A nanobody against bacterial thioredoxin

Our target was a bacterial thioredoxin, with this sequence: MAKFGELISAEKPVLIDFYTDYNDTESTIGTLRNVAAALGDKAKVIKIDIKKNEMLADALRVKGNPTFMIYKNGEMKWRQTGFQDANTLIGLVQQYV

The binder was a nanobody, and it started out like this: EVQLVESGGGVVQPGGSLRLSCAASGFTVSSSVMYWYRQAAGIERELIASISSGGNIYYVKSVKGRFTISRDNSENTMYLQMNSLRAEDTGLYYCAKPESGGIEIYDPRGKPIGYWGQGTLVTVSS

Predicted starting complex, target first:
Amino acid sequence: MAKFGELISAEKPVLIDFYTDYNDTESTIGTLRNVAAALGDKAKVIKIDIKKNEMLADALRVKGNPTFMIYKNGEMKWRQTGFQDANTLIGLVQQYV
Amino acid sequence: EVQLVESGGGVVQPGGSLRLSCAASGFTVSSSVMYWYRQAAGIERELIASISSGGNIYYVKSVKGRFTISRDNSENTMYLQMNSLRAEDTGLYYCAKPESGGIEIYDPRGKPIGYWGQGTLVTVSS
């Protein structure tokens, strides 16, 4: 939690997946793994467990899972609640590379 | 100190079975998502199965129906039962977990940064 500000302050885009341990947790792991591999060093890819980070999730008004966010230079550039496939996420993050 | 130690690897004929163990210390196996990865010679490690803290299980297509992931909280151990083994299952098998705190950071190869065992070798030879 204390490190969230540091993670989003990067000049590289930061893709964040806020998730809970529900039925599709493994499918989101597979998706983010593919996104991280495709983007390499051009972006940071992070998952945040809402149940272990409730205060942060509340502060960011995370109301459903998954919720994706893209940050760059400490600023939120995009967010959306609901499943996203790897190609969509890669394309979105690449806009800020 | 978090440690993961794999065991149970060996040499087996095609169609055979092996059971791998991942003994954990420094945390409770049910408190974290845990992964099985494998690495064939000359390739990057690949995810093959996972079990979440809540017990949700995922398998990649190539092992689904043949491999079974499980855990035993009283032994603080995760298992991988591997049945109907094929030559392409040959490789070094690792267990892994992300760092604590519910924040997982992925490296540029798509693997979570965290704790990894040393691996146990599985050889499927005809």
């Amino acid at each position: 939690m204390a490190k969230f500000g540091e993670l989003i302050s990067a000049e590289k885009p930061v893709l964040i997946d806020f998730y809970t341990d529900y039925n599709d947790t493994e499918s989101t792991i597979g998706t983010l793994r593919n996104v991280a591999a495709a983007l390499g060093d051009k972006a940071k890819v992070i998952k945040i467990d809402i149940k272990k980070n409730e205060m942060l999730a509340d502060a960011l008004r995370v109301k459903g899972n998954p919720t994706f966010m893209i940050y760059k230079n400490g600023e939120m550039k995009w967010r959306q609640t609901g499943f996203q496939d790897a190609n969509t996420l890669i394309g979105l993050v690449q806009q800020y590379v | 100190e978090v440690q993961l130690v794999e065991s149970g690897g060996g040499v087996v004929q095609p169609g055979g079975s092996l059971r791998l163990s991942c003994a954990a210390s420094g945390f409770t196996v049910s408190s974290s998502v845990m992964y099985w990865y494998r690495q064939a010679a000359g390739i990057e490690r690949e995810l093959i199965a996972s079990i979440s803290s809540g017990g949700n299980i995922y398998y990649v297509k190539s092992v689904k129906g043949r491999f079974t992931i499980s855990r035993d909280n009283s032994e603080n151990t995760m298992y991988l039962q591997m049945n109907s083994l094929r030559a392409e299952d040959t490789g070094l098998y690792y267990c892994a977990k992300p760092e604590s705190g519910g924040i997982e950071i992925y490296d540029p190869r798509g693997k979570p940064i965290g704790y990894w065992g040393q691996g146990t070798l599985v050889t499927v030879s005809s």

Let's begin with the site. It centred on a target strand running from V45 to D49, with K52 and N53 at one end and a loop bearing G40 and D41 at the other. Nearby lay Y19, D21 and a helix carrying I29, R33, A36 and A37. The nanobody's CDR3 ran along the strand, its G102, E104 and Y106 pairing backbone to backbone with target D49, K47 and V45. CDR2 hydrogen-bonded to target D21, and CDR1 to target K52. Numbering is sequential along each chain and follows no antibody scheme.

Nothing here was measured: the structures and the effects on binding were all computed predictions. Each round mutated the working design, meaning the best so far, and was judged against it.

Round 1. The pair I57→T and E104→F was predicted to weaken binding. In CDR2, I57 had no lasting contact with the target, while E104 in CDR3 had paired with the backbone of target K47. The variant could not be placed reliably, and this round alone could not say which mutation mattered. The starting sequence remained the working design.

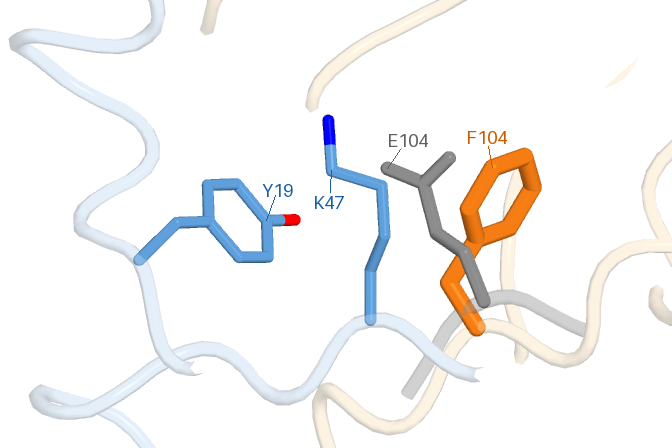
E104→F near target Y19 and K47, with the old side chain in gray, the new one in orange and target residues in blue. These views use one predicted model apiece and draw its polar contacts as dashes; some don't hold up in repeat predictions, and the text doesn't count them.

Round 2. G110→D, in CDR3, was expected to reduce affinity sharply. The glycine had grazed R33, A36 and A37 on the target helix, and the aspartate variant had no dependable binding position. Possibly there was too little room against the helix for a charged side chain. The glycine stayed.

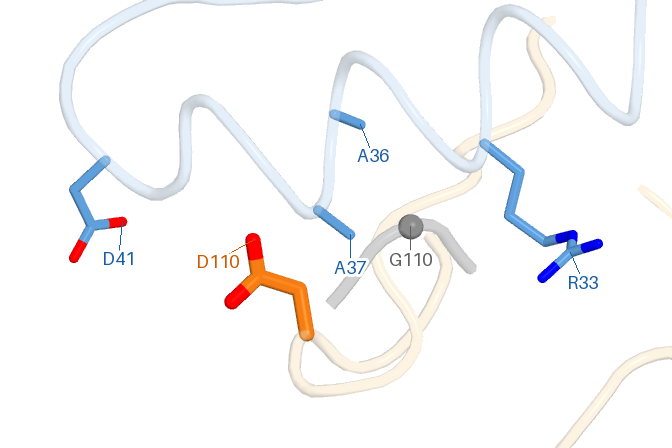
G110→D, laid onto the earlier design's pose, with target R33, A36, A37 and D41.

Round 3. Two CDR3 mutations, I105→F and P108→D, together weakened predicted binding. I105 had brushed target L7, V45 and I46, and P108 had rested against target G40 and D41. No trustworthy complex emerged. A bulkier ring beside the strand might explain that, as might an acid facing target D41, and neither mutation was kept.

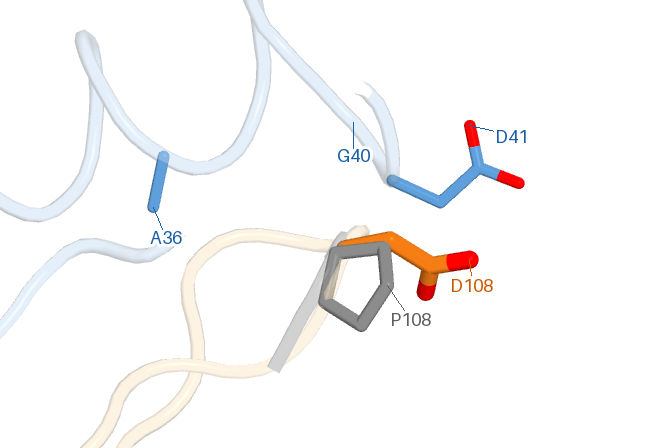
P108→D beside target A36, G40 and D41.

Round 4. On its own, I57→T was expected to leave affinity about the same, and it was not carried forward. Neither isoleucine nor threonine held a steady contact from this CDR2 position. Looking back, that made E104→F the likelier cause of the loss in round 1.

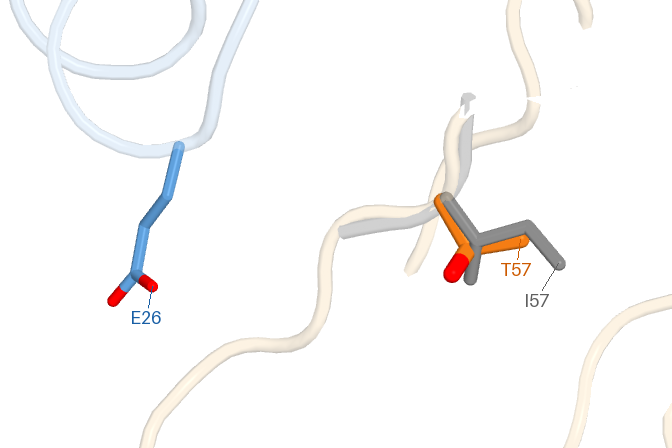
I57→T, shown with target E26.

Round 5. With G102→Y in CDR3, binding was predicted to weaken greatly. The glycine had made a backbone hydrogen bond to the backbone of target D49, whereas the tyrosine variant found no convincing fit and was dropped. Glycine allows close approaches and unusual backbone angles, and this part of the loop may have needed either.

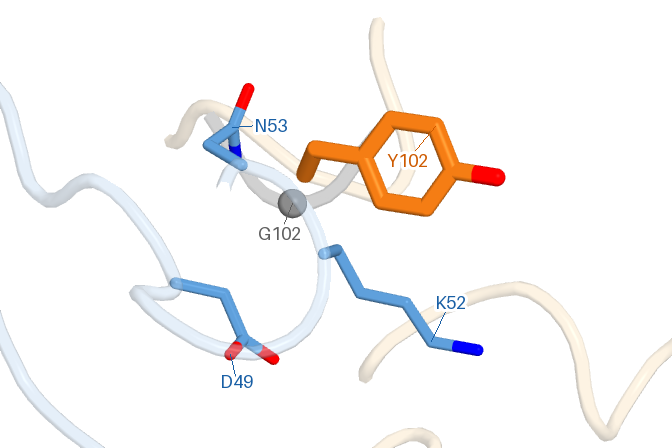
G102→Y with target D49, K52 and N53.

Round 6. Combining I57→H with G102→Y was expected to reduce affinity. I57 had offered no stable contact to lose, so suspicion fell again on replacing the glycine opposite target D49. The drop was less severe than in round 5, but with the placement uncertain, no histidine contact could account for that. The working design stood.

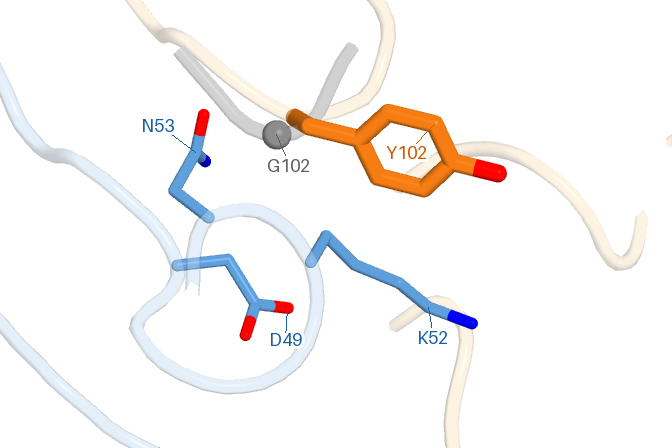
G102→Y in the double mutant, with target D49, K52 and N53.

Round 7. E104→Y was predicted to weaken binding markedly and was set aside. The glutamate had paired with target K47 through its backbone, which tyrosine could in principle also do, yet the variant had no reliable pose. That suggested the side chain mattered too, perhaps because an acid suited the neighbourhood of that lysine better than an aromatic ring did.

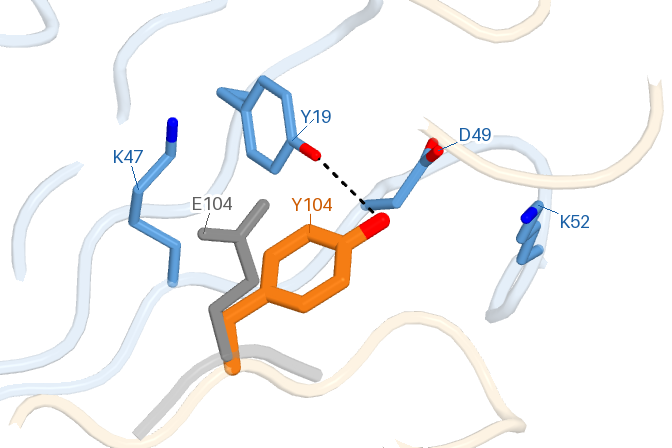
E104→Y among target Y19, K47, D49 and K52.

Round 8. S31→F in CDR1 and R109→Y in CDR3 were together expected to enhance affinity. F31 kept the backbone hydrogen bond that serine had made to target K52, and Y109 skimmed target A37 just as arginine had. These contacts did not explain the gain, and neither mutation could take the credit alone. Both entered the working design.

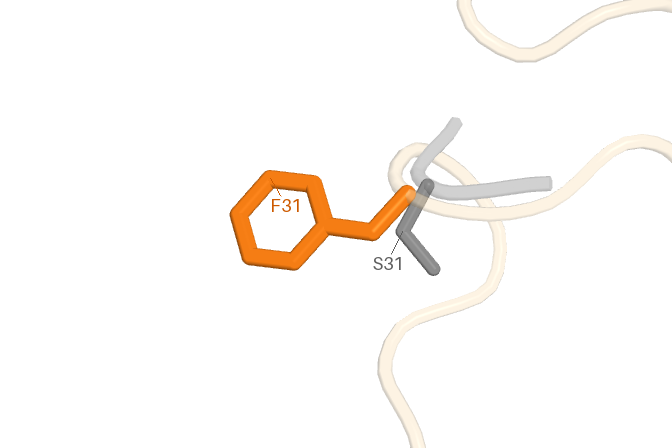
S31→F, with no target residue near enough to be drawn.

Round 9. Predicted binding weakened with G54→L and E99→D. In CDR2, the backbone of G54 had hydrogen-bonded to target D21, and leucine instead leaned against target D21 and Y22. Position 99 in CDR3 made no persistent contact with either acid in place. Trading a hydrogen bond for a greasy contact beside a charged residue may have been costly, though an indirect effect of D99 remained possible. Both were discarded.

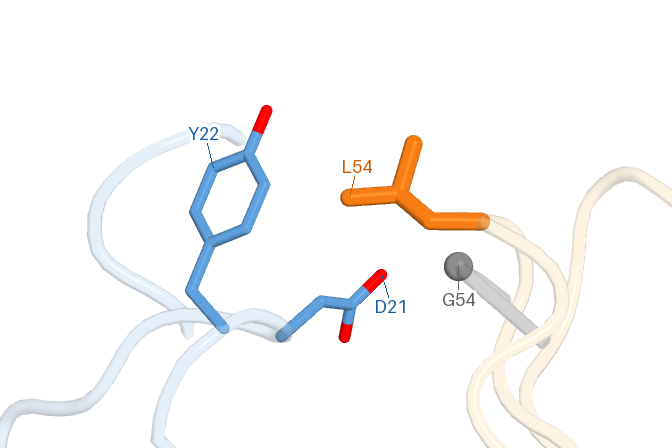
G54→L next to target D21 and Y22.

Round 10. E104→N with P108→H was expected to reduce affinity by a wide margin. The original residues had held separate parts of the site, E104 at the backbone of target K47 and P108 at target G40 and D41. The variant could not be positioned with confidence and was not kept. Losing the glutamate's charge, the proline's rigidity or both could have unsettled CDR3.

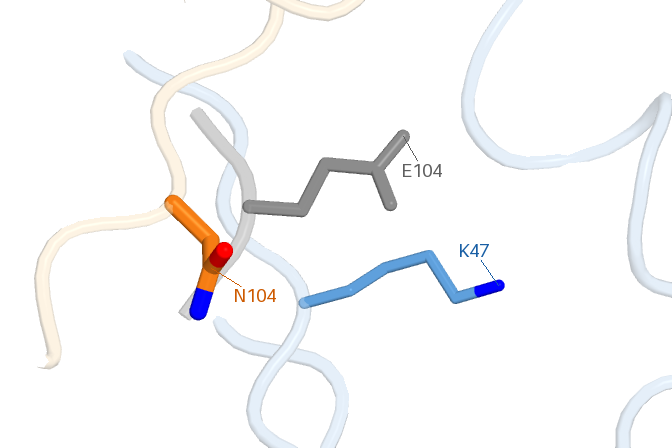
E104→N, laid onto the earlier design's pose, with target K47.

Round 11. For G102→D, the prediction was much weaker binding, so glycine was retained. Where G102 had paired with target D49, there was again no credible arrangement to inspect. Repulsion between the aspartates was conceivable, but uncharged tyrosine had also fared badly. The simpler inference was that this position needed glycine's small size or flexibility.

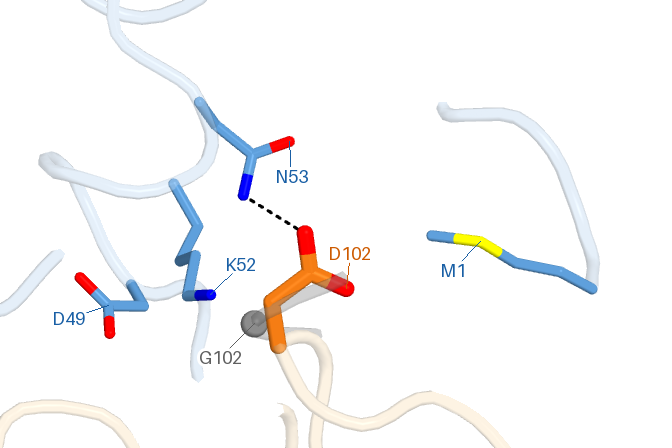
G102→D with target M1, D49, K52 and N53.

Round 12. G101→D, along with the reversion Y109→R, was predicted to strengthen binding. G101 had made a backbone hydrogen bond to target N53, while D101 only grazed target K52, and position 109 still lightly touched target A37. Elsewhere, the backbone of binder G102 took up the bond to N53, and E104 gained a hydrogen bond to target Y19, although Y106 lost its packing on target L32. That rearrangement may have underlain the gain, but it could not be assigned to one mutation. The working design now carried F31 and D101, with arginine back at 109.

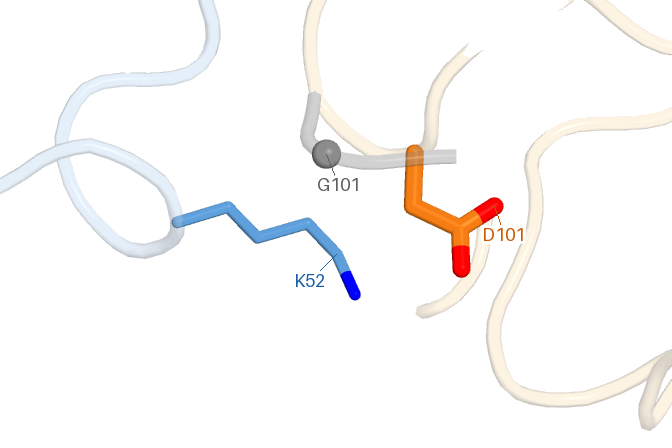
G101→D near target K52.

Round 13. P112→F, late in CDR3, was expected to reduce affinity. The proline had no regular partner, whereas phenylalanine lay against target K44, and the nanobody shifted. Binder S50 gained a hydrogen bond to target R33, while N56 and Y58 settled against target I29 and R33, respectively. In exchange, S52 lost its hydrogen bond to target D21, Y58 left target E26, and Y106 left target A36. The new contacts apparently did not repay the disturbance, and proline stayed.

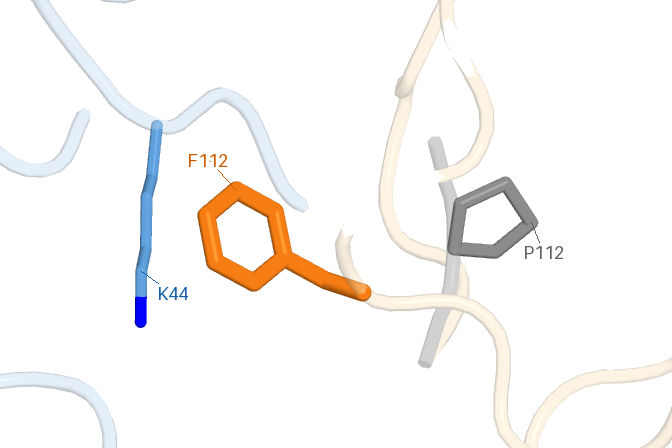
P112→F and target K44, with the old binder laid onto the new pose.

Round 14. Together, E104→S and D107→G were predicted to weaken binding severely. By now E104 bonded to target Y19 as well as the backbone of target K47, while D107 made only glancing contact with target A36. The variant's placement was unresolved. Serine was probably too short to reach Y19, and glycine may have loosened CDR3, but the effects could not be separated. Neither was adopted.

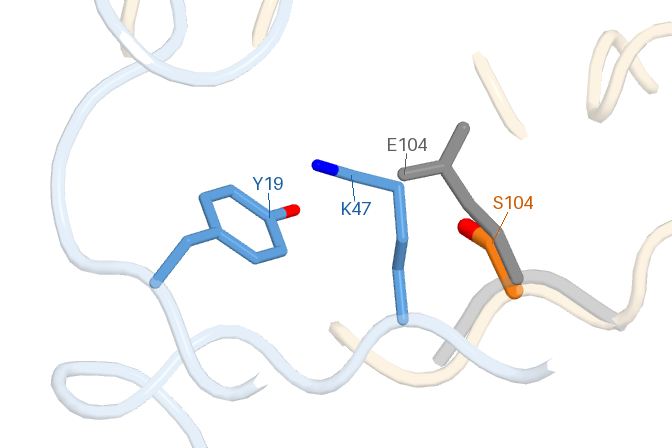
E104→S with target Y19 and K47.

Round 15. N56→G, in CDR2, was expected to enhance affinity. Asparagine had hydrogen-bonded to both the side chain and the backbone of target D21, and glycine bonded to that residue through its own backbone. Removing a bonding side chain can help, then, perhaps here because glycine let the loop sit with less strain. G56 joined the working design.

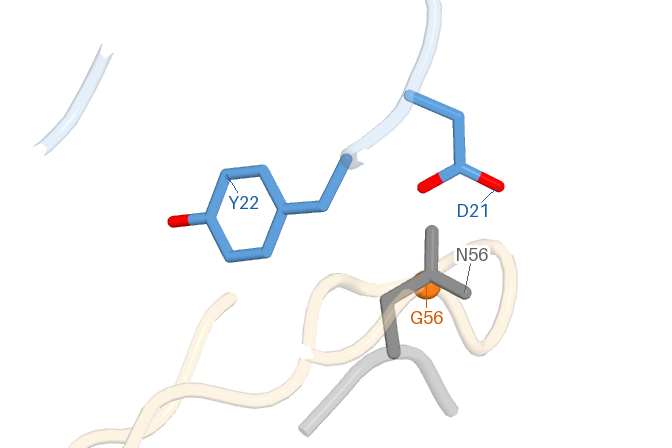
N56→G beside target D21 and Y22.

Round 16. Binding was predicted to strengthen with Y106→F in CDR3. Phenylalanine preserved the backbone pairing with target V45 and the packing against target V45 and K47. It gave up tyrosine's contact with target R33, while binder Y58 gained one with target G30. A ring without the hydroxyl may have better suited the nonpolar surface of the valine and the lysine's carbon chain. F106 was carried forward.

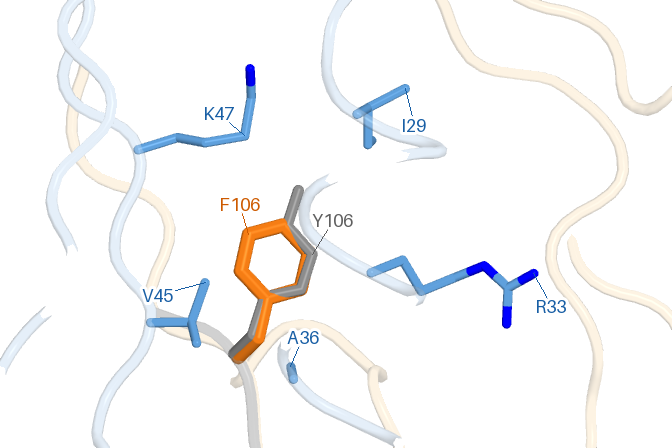
Y106→F among target I29, R33, A36, V45 and K47.

Round 17. S53→R, in CDR2, was expected to reduce affinity. In the working design, serine hydrogen-bonded to target D49. Arginine formed a salt bridge there and lay against target K52, and binder G54 gained a backbone hydrogen bond to target D21. However, F31 lost its backbone bond to K52. The long side chain may have disturbed more than its salt bridge was worth, and serine remained.

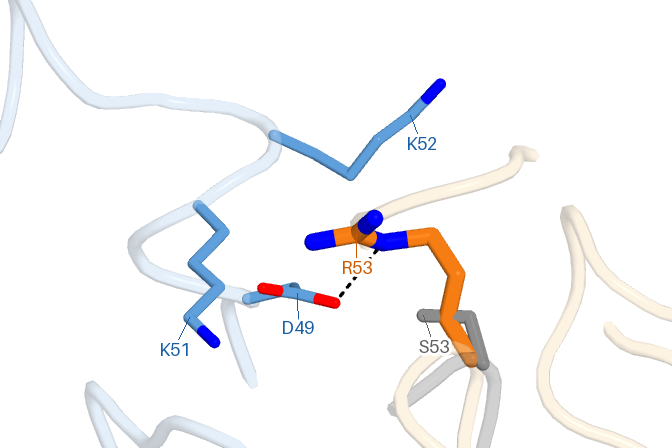
S53→R with target D49, K51 and K52.

The best design overall was therefore the one from round 16. It differed from the start by S31→F, N56→G, G101→D and Y106→F, and it was predicted to bind far more strongly, with a confidently modelled interface.

Here is its sequence: EVQLVESGGGVVQPGGSLRLSCAASGFTVSFSVMYWYRQAAGIERELIASISSGGGIYYVKSVKGRFTISRDNSENTMYLQMNSLRAEDTGLYYCAKPESDGIEIFDPRGKPIGYWGQGTLVTVSS

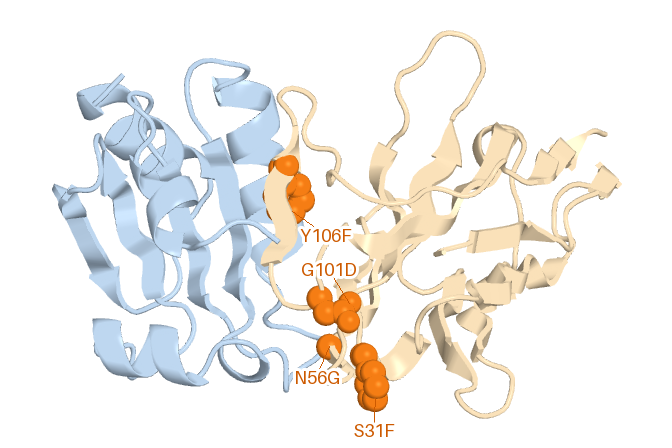
The whole final complex, with the target in pale blue, the binder in pale orange and the side chains that differ from the start as orange spheres.

So what did this target want from a binder? The predictions favored a CDR3 lying along the target strand, with binder positions 102, 104 and 106 pairing with the backbones of D49, K47 and V45. They favored glycine at 102, a glutamate at 104 that could reach target Y19 and rest on K47, and phenylalanine over tyrosine at 106. I105 against target I46 and P108 against target G40 and D41 completed that stretch, though neither was mutated alone.

Around that core, they favored small residues in CDR2: serine at 53 facing target D49, glycine at 56 near target D21, and probably glycine at 54. Binder Y35, L47 and Y58 supplied aromatic and aliphatic packing around target I29. F31 and D101 belonged to the best design, but each arrived with another mutation, so their individual worth remained open.

The changes to avoid, on these predictions, were bulk or charge at 102, replacement of the glutamate at 104, aspartate at 110, and large side chains at 53 or 112. Those last two made new contacts and still weakened predicted binding, so any contact gained had to be weighed against those it displaced.